# A minibinder at the strand edge of HypA

The surface this binder covers is an exposed β-strand and its neighbouring loops on HypA, a nickel metallochaperone for hydrogenase maturation, from a Blastocatellia bacterium. All structures here are computed, and each change in binding is a prediction that no experiment has checked.

Target sequence: MRCEKEKNMQEVELVRSLLERLREAFASDPRRKIVGVRVRLGIGCAAPERFRAAFERLAAGTPAEAARLELEIIPMTFRCTLCHHTFRSDEALGECPCCGALGGEVLGGEEFALVDVRLKSAEDAAVNSLNASRS

Starting binder, 89 residues: DFEERIIEELQKAAKSRKDGRFEIKINDTVEVEFRIRLNGDYIIYEIRIYTEDGDYIKFMFMSRNKDRKSPKKVVRDIEEVIERIKIEE

Computed backbone of the complex, before any changes:
């Protein structure tokens, strides 16, 4: 059996890869909590709402369970194969504004990158708790 | 050349409701991976053209599902892209 697509497998695989990278990079230090994750996501990789839903579901029980997910959504960029015009599309398939051809050479919109991770140390939390109790 | 293969894979995809996928080796250095997906009224062709370096150039084409038994225009568009890449490599 060769590679067969499942409609929601793409976003699930991307989220699992992200969570594994976060675990490897940050979860070995239990004194730090992941409170924010910023991801650059091309719409050609996954629909943003499906990616977000998969993240919330799969992050449960991980160090990123409570993290706020921020998505940098990148549109598709095509070069038309008929008139060679470069154009962007907010959908996975775009129409060339010059000639109406659909699609073309894919130049962008398939990015998937961890851009930023926000951490909160347990030391900072302990200090805040001590300050609050003194009041 | 690969029109008959595309038609065959479209028929398989329509019956199985699964994406079609196949590879064609153009020459010693150029190989093309096809992924064919039925998306409602449209057929989406994702083409990856691999060269000797292992890098690829990706193209996306679309045709109407009602034309799946005779996808001549999209096949010509794909052939032109592949031929252009062969010359540039």
């Amino acid at each position: 059996m060769r590679c067969e697509k499942e409609k929601n497998m793409q976003e699930v695989e991307l989220v699992r890869s992200l969570l594994e990278r976060l675990r490897e990079a940050f979860a070995s230090d239990p004194r730090r909590k992941i409170v924010g994750v910023r991801v650059r996501l091309g719409i050609g990789c996954a629909a943003p709402e499906r990616f977000r839903a998969a993240f919330e579901r799969l992050a449960a029980g991980t160090p990123a369970e409570a993290a706020r997910l921020e998505l940098e959504i990148i549109p598709m960029t095509f070069r038309c194969t008929l008139c060679h015009h470069t154009f962007r599309s907010d959908e996975a398939l775009g129409e060339c504004p010059c000639c109406g051809a659909l699609g073309g050479e894919v130049l962008g919109g398939e990015e998937f990158a961890l851009v930023d991770v926000r951490l909160k140390s347990a030391e900072d939390a302990a200090v805040n708790s001590l300050n609050a109790s003194r009041s | 050349d690969f029109e008959e293969r595309i038609i065959e894979e479209l028929q398989k995809a329509a019956k199985s409701r699964k994406d079609g996928r196949f590879e064609i080796k153009i020459n010693d250095t150029v190989e093309v991976e096809f992924r064919i997906r039925l998306n409602g009224d449209y057929i989406i062709y994702e083409i990856r053209i691999y060269t000797e370096d292992g890098d690829y150039i990706k193209f996306m084409f679309m045709s109407r599902n009602k034309d799946r038994k005779s996808p001549k225009k999209v096949v010509r568009d794909i052939e032109e892209v592949i031929e252009r890449i062969k010359i540039e490599e």

The binder's fourth strand pairs with the target, its Lys58 and Met60 making backbone hydrogen bonds to target Val106 and Gly104. Every edit is to the binder, and each candidate is compared with the baseline, the best design up to that point.

## The paired strand and its neighbours

The first candidate is p.Lys58Asn + p.Arg84Asn. Besides its backbone bond, Lys58 lies against target Val106 and Glu110 and forms a salt bridge with the latter. Arg84, on the second helix, has no lasting contact. The pair is predicted to lower affinity, and the model cannot place the binder reliably. Short, neutral asparagine would forfeit the salt bridge, though either edit could be responsible.

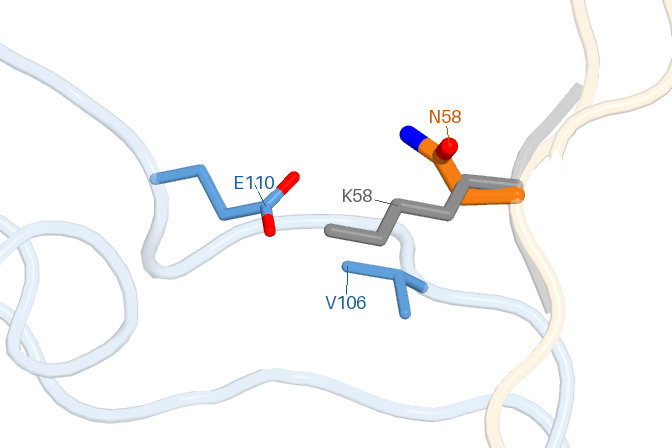
Binder edit p.Lys58Asn is overlaid on the baseline pose near target Val106 and Glu110, with the old side chain gray, the new one orange and target residues blue. Throughout, dashed lines are the polar contacts of just the one model drawn; only those that persist from model to model count as bonds in the text.

In p.Lys58Tyr + p.Phe59Asn, the same lysine changes along with Phe59, which rests on target Thr81, Gly104 and Glu105. With these edits, binding is expected to weaken, and no dependable pose emerges. Losing the charge, the neighbouring ring or both may loosen the paired strand.

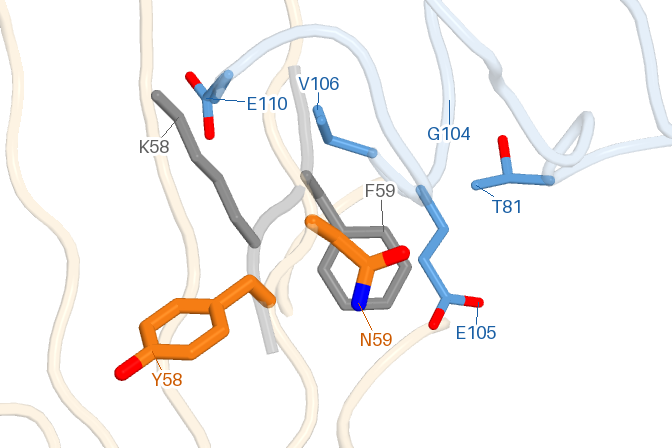
Edits p.Lys58Tyr + p.Phe59Asn are overlaid on the baseline pose near target Thr81, Glu105 and Glu110.

Next, p.Ile44Leu + p.Arg84Glu alters a third-strand residue that touches target Leu93 and reverses the charge at position 84. Its computed binding is judged worse, with the placement uncertain. Leucine branches differently and favors strands less than isoleucine does, but its effect cannot be separated from the charge reversal.

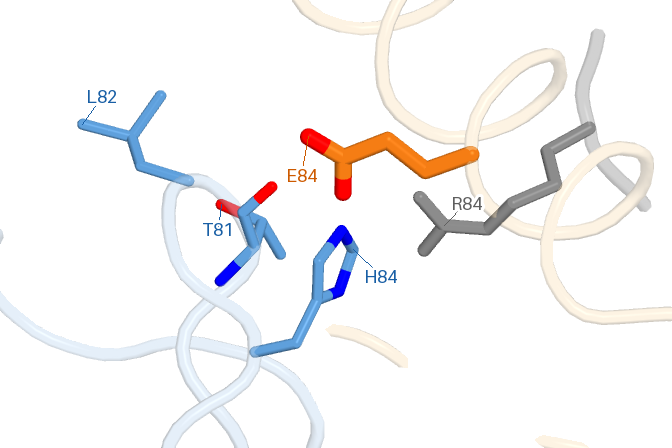
Edit p.Arg84Glu is overlaid on the baseline pose near target Thr81, Leu82 and His84.

The candidate p.Lys18Met + p.Met62Gly changes a loop lysine with no steady contact and a fourth-strand methionine that sits against target Leu93 and Leu102. Against the baseline, predicted binding is stronger, and both edits are kept. The pose shifts, and Gly62 makes a backbone hydrogen bond with target Leu102, while Met18 stays out of contact. Removing a side chain plausibly lets the backbones approach and extends their pairing, although the glycine is not tested alone.

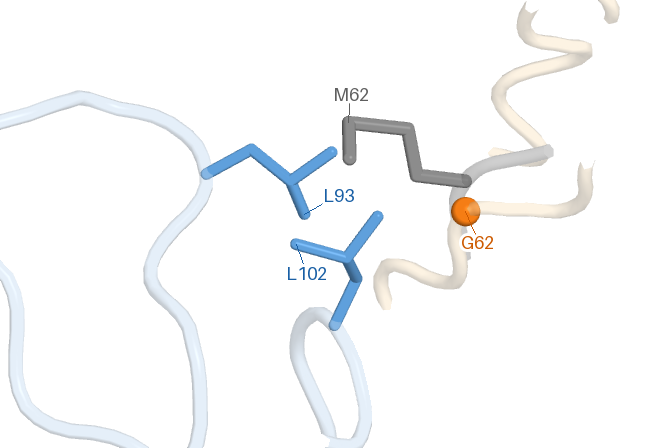
Edit p.Met62Gly is shown with target Leu93 and Leu102.

The edit p.Phe61Trp enlarges a fourth-strand ring that rests on target Thr81. It lowers predicted affinity. The binder moves, and the tryptophan only grazes target Leu93 and Leu102. The larger indole apparently does not fit where the phenyl ring does.

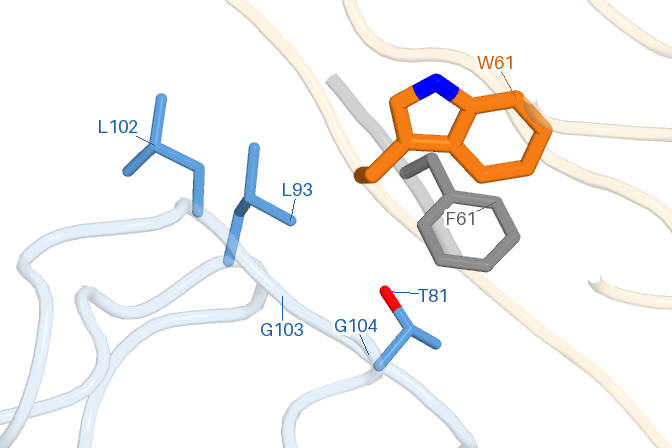
Edit p.Phe61Trp is shown with target Thr81, Leu93 and Leu102.

## The rim and the central strands

Two loop residues change in p.Met18Tyr + p.Asp19Glu. Met18 has no regular partner, and Asp19 brushes target Lys7. Binding should persist about unchanged, so the baseline stands. Tyr18 finds no partner either, and Glu19 keeps the same charge and faint contact, which suggests that this loop contributes little directly.

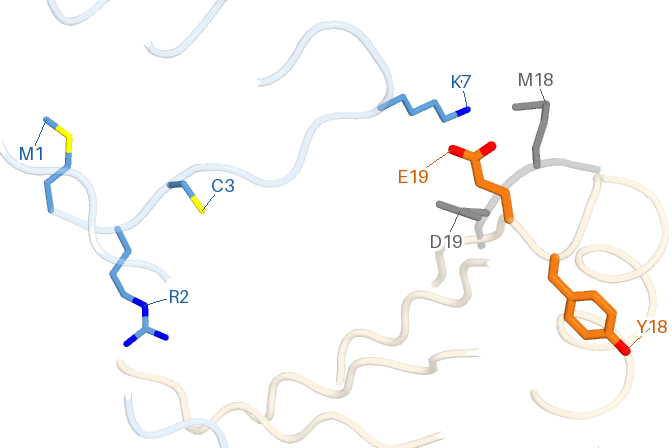
Edits p.Met18Tyr + p.Asp19Glu are shown with target Arg2, Cys3 and Lys7.

The pair p.Arg37Gln + p.Phe59His replaces a second-strand arginine that skims target Lys7 and the ring lying over target Thr81, Gly104 and Glu105. Modelled binding is judged far worse, and the complex has no trustworthy arrangement. Histidine is smaller and more polar than phenylalanine and may cover that patch poorly, though the other edit could contribute.

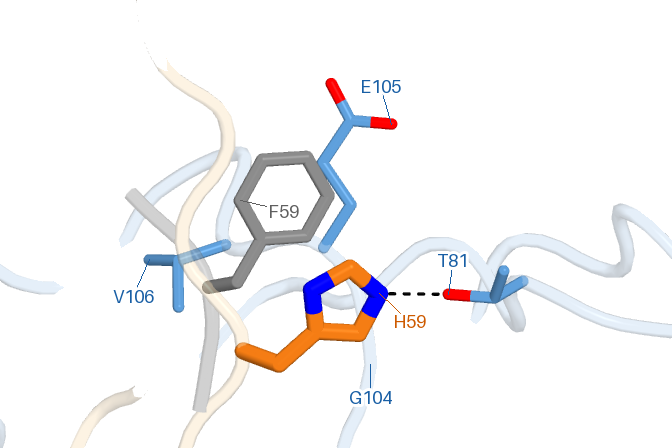
Edit p.Phe59His is shown with target Thr81, Gly104, Glu105 and Val106.

In p.Tyr42Val + p.Met60Ile, the third-strand tyrosine has no steady contact, while Met60 touches target Phe78 and Val106 and bonds to the backbone of target Gly104. Predicted binding is stronger, and this candidate becomes the baseline. Ile60 keeps the backbone bond and the Val106 contact but gives up Phe78. Val42 lightly meets target Leu93 and Leu102, and binder Arg64 settles against that same Leu102. Both new residues are β-branched and may steady their strands, but the gain belongs to the pair.

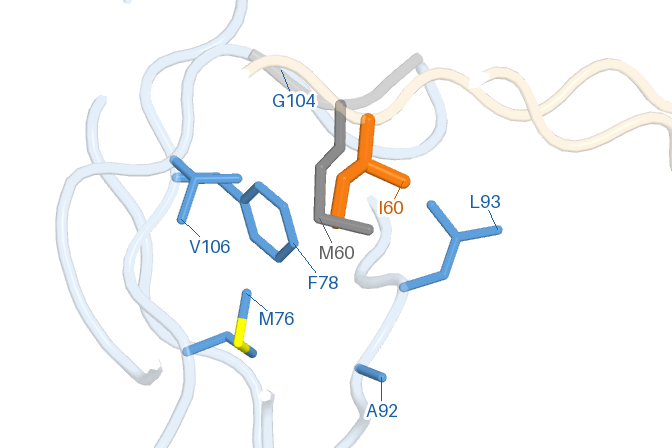
Edit p.Met60Ile is shown with target Phe78, Leu93, Gly104 and Val106.

## Around target Leu102 and Glu105

The candidate p.Gly62Phe + p.Arg64Ile changes two fourth-strand partners of target Leu102, one bonding to its backbone and one packing against it. It lowers predicted affinity sharply and leaves the pose unresolved. A ring at 62 could obstruct the close backbone approach, but the loss of arginine may matter as much.

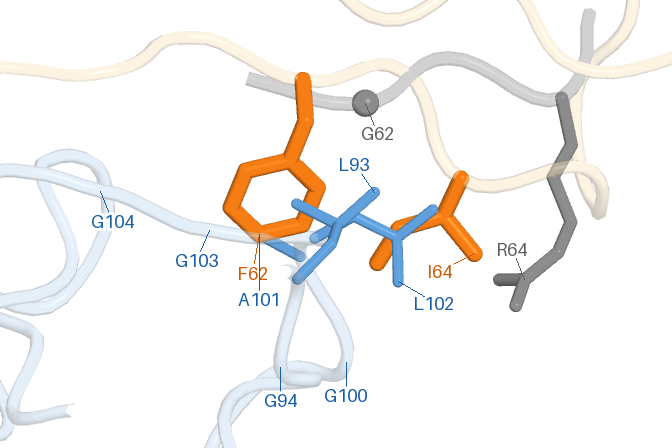
Edits p.Gly62Phe + p.Arg64Ile are overlaid on the baseline pose near target Leu93, Ala101 and Leu102.

With p.Arg64Glu + p.Arg84Phe, two positive charges are removed. Arg64 leans on target Leu102, and Arg84 by now forms a salt bridge with target Glu105, although it also lies near target Arg79. Binding should weaken greatly, and no convincing complex is found. Phenylalanine cannot keep the bridge, and glutamate reverses the charge at 64, so either could be costly.

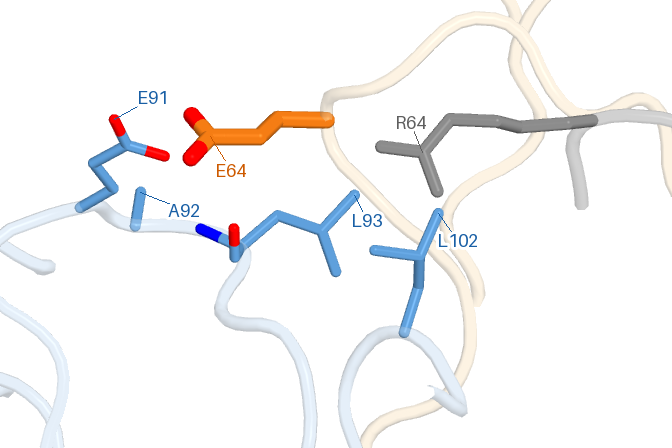
Edit p.Arg64Glu is overlaid on the baseline pose near target Glu91, Leu93 and Leu102.

The pair p.Phe59Arg + p.Ser63Thr exchanges the ring over target Thr81, Gly104 and Glu105, along with a nearby serine that scarcely reaches target Leu102. Computed binding is judged far worse, with no settled pose. Arginine might seem a natural partner for a glutamate, but it probably cannot replace the ring's packing. The threonine's share is unknown.

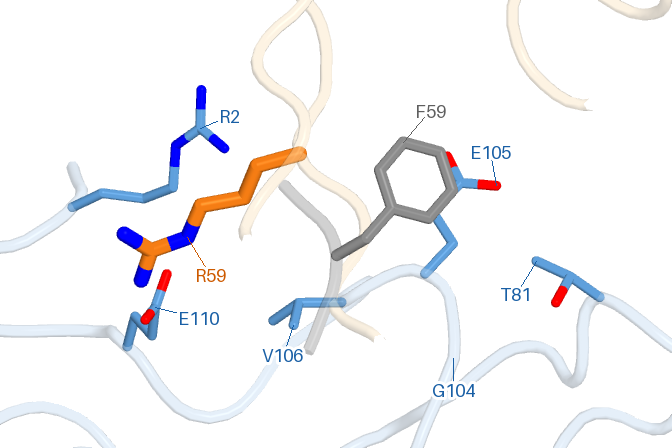
Edit p.Phe59Arg is overlaid on the baseline pose near target Thr81, Gly104 and Glu105.

The edit p.Arg21Glu reverses a first-strand charge in glancing contact with target Glu6. Predicted binding is about equivalent, and the edit is not kept. Glu21 loses that contact. Elsewhere, binder Arg35 bonds to the backbone of target Lys5, binder Arg48 pairs with target Glu4, and binder Ile60 reaches target Leu93. These extra contacts bring no clear benefit.

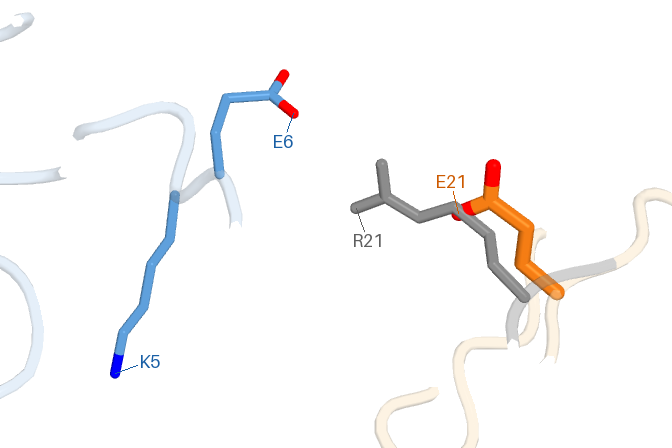
Edit p.Arg21Glu is shown with target Lys5 and Glu6.

On its own, p.Phe59Lys replaces the ring covering target Thr81, Gly104 and Glu105. It greatly lowers predicted affinity, and the binder's position becomes uncertain. Here the loss traces to position 59 alone. A flat, nonpolar face seems to suit this patch better than a flexible charged chain, since glycine offers no side chain and lets a ring lie close to the backbone.

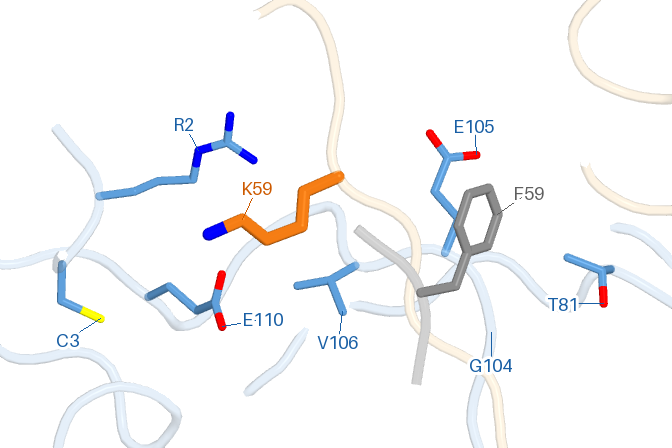
Edit p.Phe59Lys is overlaid on the baseline pose near target Thr81, Gly104 and Glu105.

## The second helix and the fourth strand

The edit p.Asp77Gln changes a second-helix residue with no lasting target contact. Binding is expected to strengthen greatly, and the edit joins the baseline. Gln77 lies against target Leu82 and hydrogen-bonds to the backbone of target Leu102. Binder Lys73 also reaches target Leu82 and bonds to the backbone of target Cys99. Binder Arg48 gains a salt bridge with target Glu4, while binder Ile44 leaves target Leu93. Glutamine is longer than aspartate, neutral and able to donate hydrogen bonds, which likely helps the helix settle against these loops.

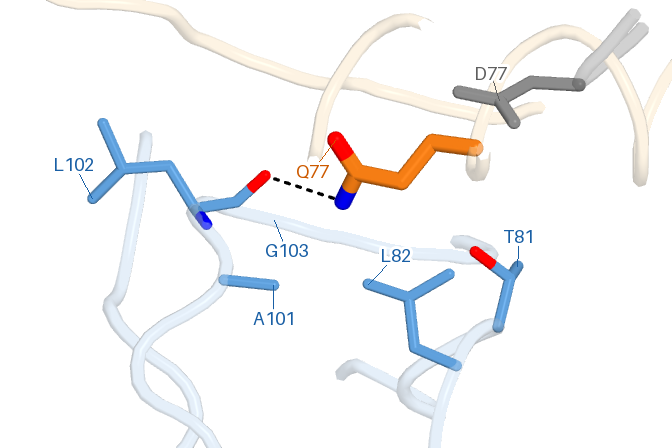
Edit p.Asp77Gln is shown with target Thr81, Leu82 and Leu102.

In p.Lys58Arg + p.Phe59Tyr, the edits fall on the partner of target Val106 and Glu110 and on the ring over target Thr81, Gly104 and Glu105. Modelled binding is judged about equivalent, so the baseline remains. Both new residues keep their predecessors' contacts, although binder Arg84 loses its bridge to target Glu105. Preserving a long positive side chain and a six-membered ring appears to be enough.

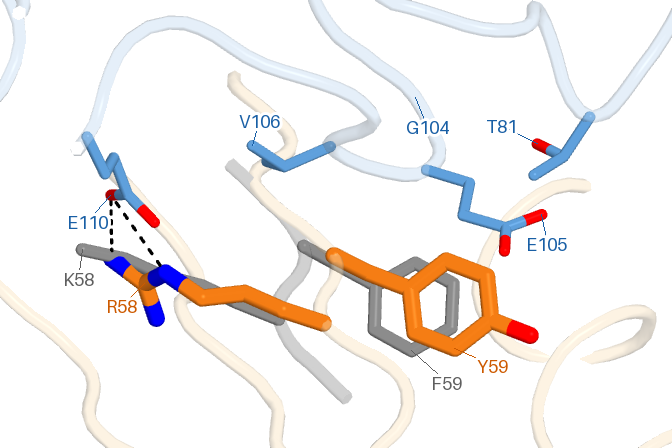
Edits p.Lys58Arg + p.Phe59Tyr are shown with target Thr81, Glu105, Val106 and Glu110.

The edit p.Arg64Ile, now made alone, replaces an arginine that has no steady target contact in this baseline. Predicted binding is far weaker, and no reliable pose remains. The contacts do not explain this. The result does caution against blaming Phe62 for the earlier loss, since that candidate also carried Ile64.

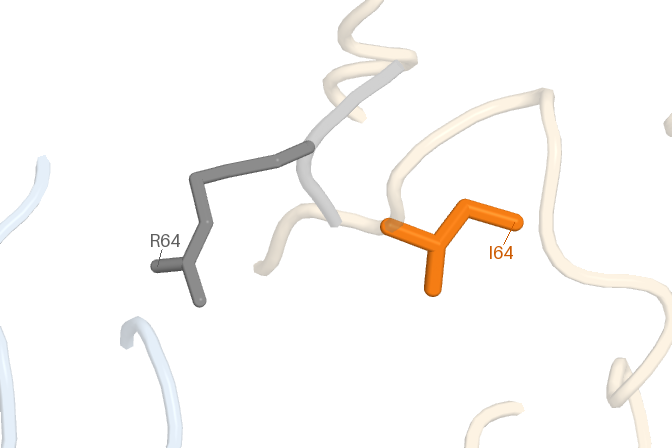
Edit p.Arg64Ile is overlaid on the baseline pose, with no target residue near enough to draw.

The pair p.Lys58Arg + p.Phe61Trp changes the lysine bridging to target Glu110 and the ring now resting on target Thr81 and Gly104. It lowers predicted affinity by a large margin. Arg58 keeps the lysine's contacts, but Trp61 only skims target Leu93 and the stretch from Leu102 to Gly104. Binder Phe59 loses target Gly104, and binder Lys73 loses target Leu82 and Cys99. New contacts from binder Ile44 to target Leu93 and binder Gln77 to target Thr81 do not compensate. Tryptophan is the likelier cause, since it is unfavorable alone and Arg58 is tolerated alongside Tyr59.

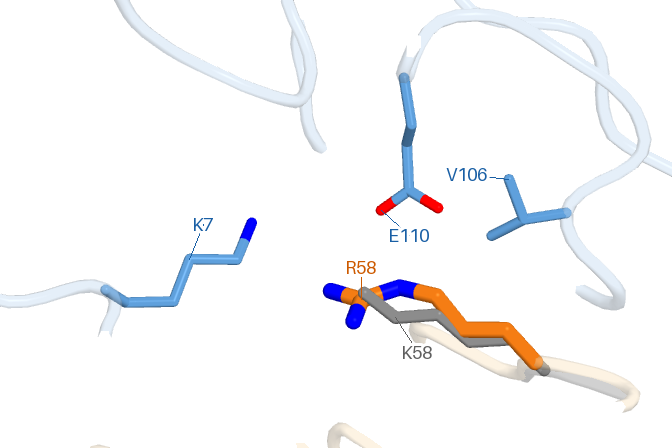
Edit p.Lys58Arg is shown with target Lys7, Val106 and Glu110.

## What the HypA surface asks of a binder

The best design carries p.Lys18Met + p.Tyr42Val + p.Met60Ile + p.Met62Gly + p.Asp77Gln. It is predicted to bind far better than the starting design, and its interface is modelled with confidence.

Final binder: DFEERIIEELQKAAKSRMDGRFEIKINDTVEVEFRIRLNGDVIIYEIRIYTEDGDYIKFIFGSRNKDRKSPKKVVRQIEEVIERIKIEE

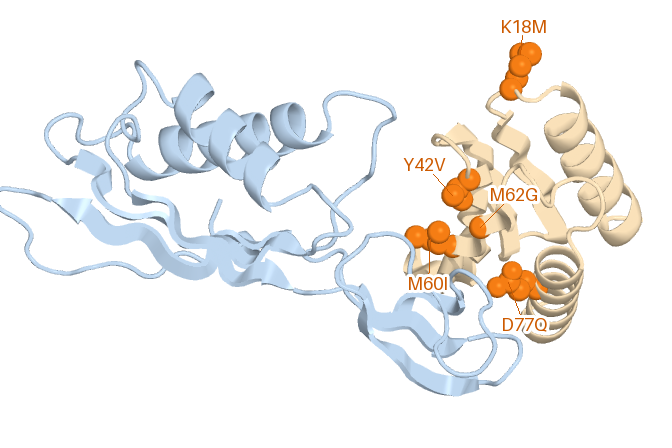
The final complex shows the target in pale blue and the binder in pale orange, with side chains that differ from the start as orange spheres.

The predictions favor a binder strand whose positions 58, 60 and 62 pair with the backbone of target Val106, Gly104 and Leu102. Along it, they favor lysine or arginine at 58 facing target Glu110, phenylalanine or tyrosine at 59 over target Thr81, Gly104 and Glu105, and phenylalanine at 61. Isoleucine at 60 and glycine at 62 also appear suitable, though each arrives with a second edit.

Beside the strand, the predictions favor a helix that covers target Leu82 and bonds to nearby loop backbone, through Lys73 and especially Gln77, the clearest single gain. Binder Arg48 and Arg84 add salt bridges to target Glu4 and Glu105, but their separate value is untested.

The computed results argue against small polar or positively charged residues at 59, tryptophan at 61 and removing the positive charge at 58, with lysine at 59 and tryptophan at 61 the cases tested singly. They also favor keeping Arg64: every candidate that replaces it fares far worse, even when it has no steady contact to lose.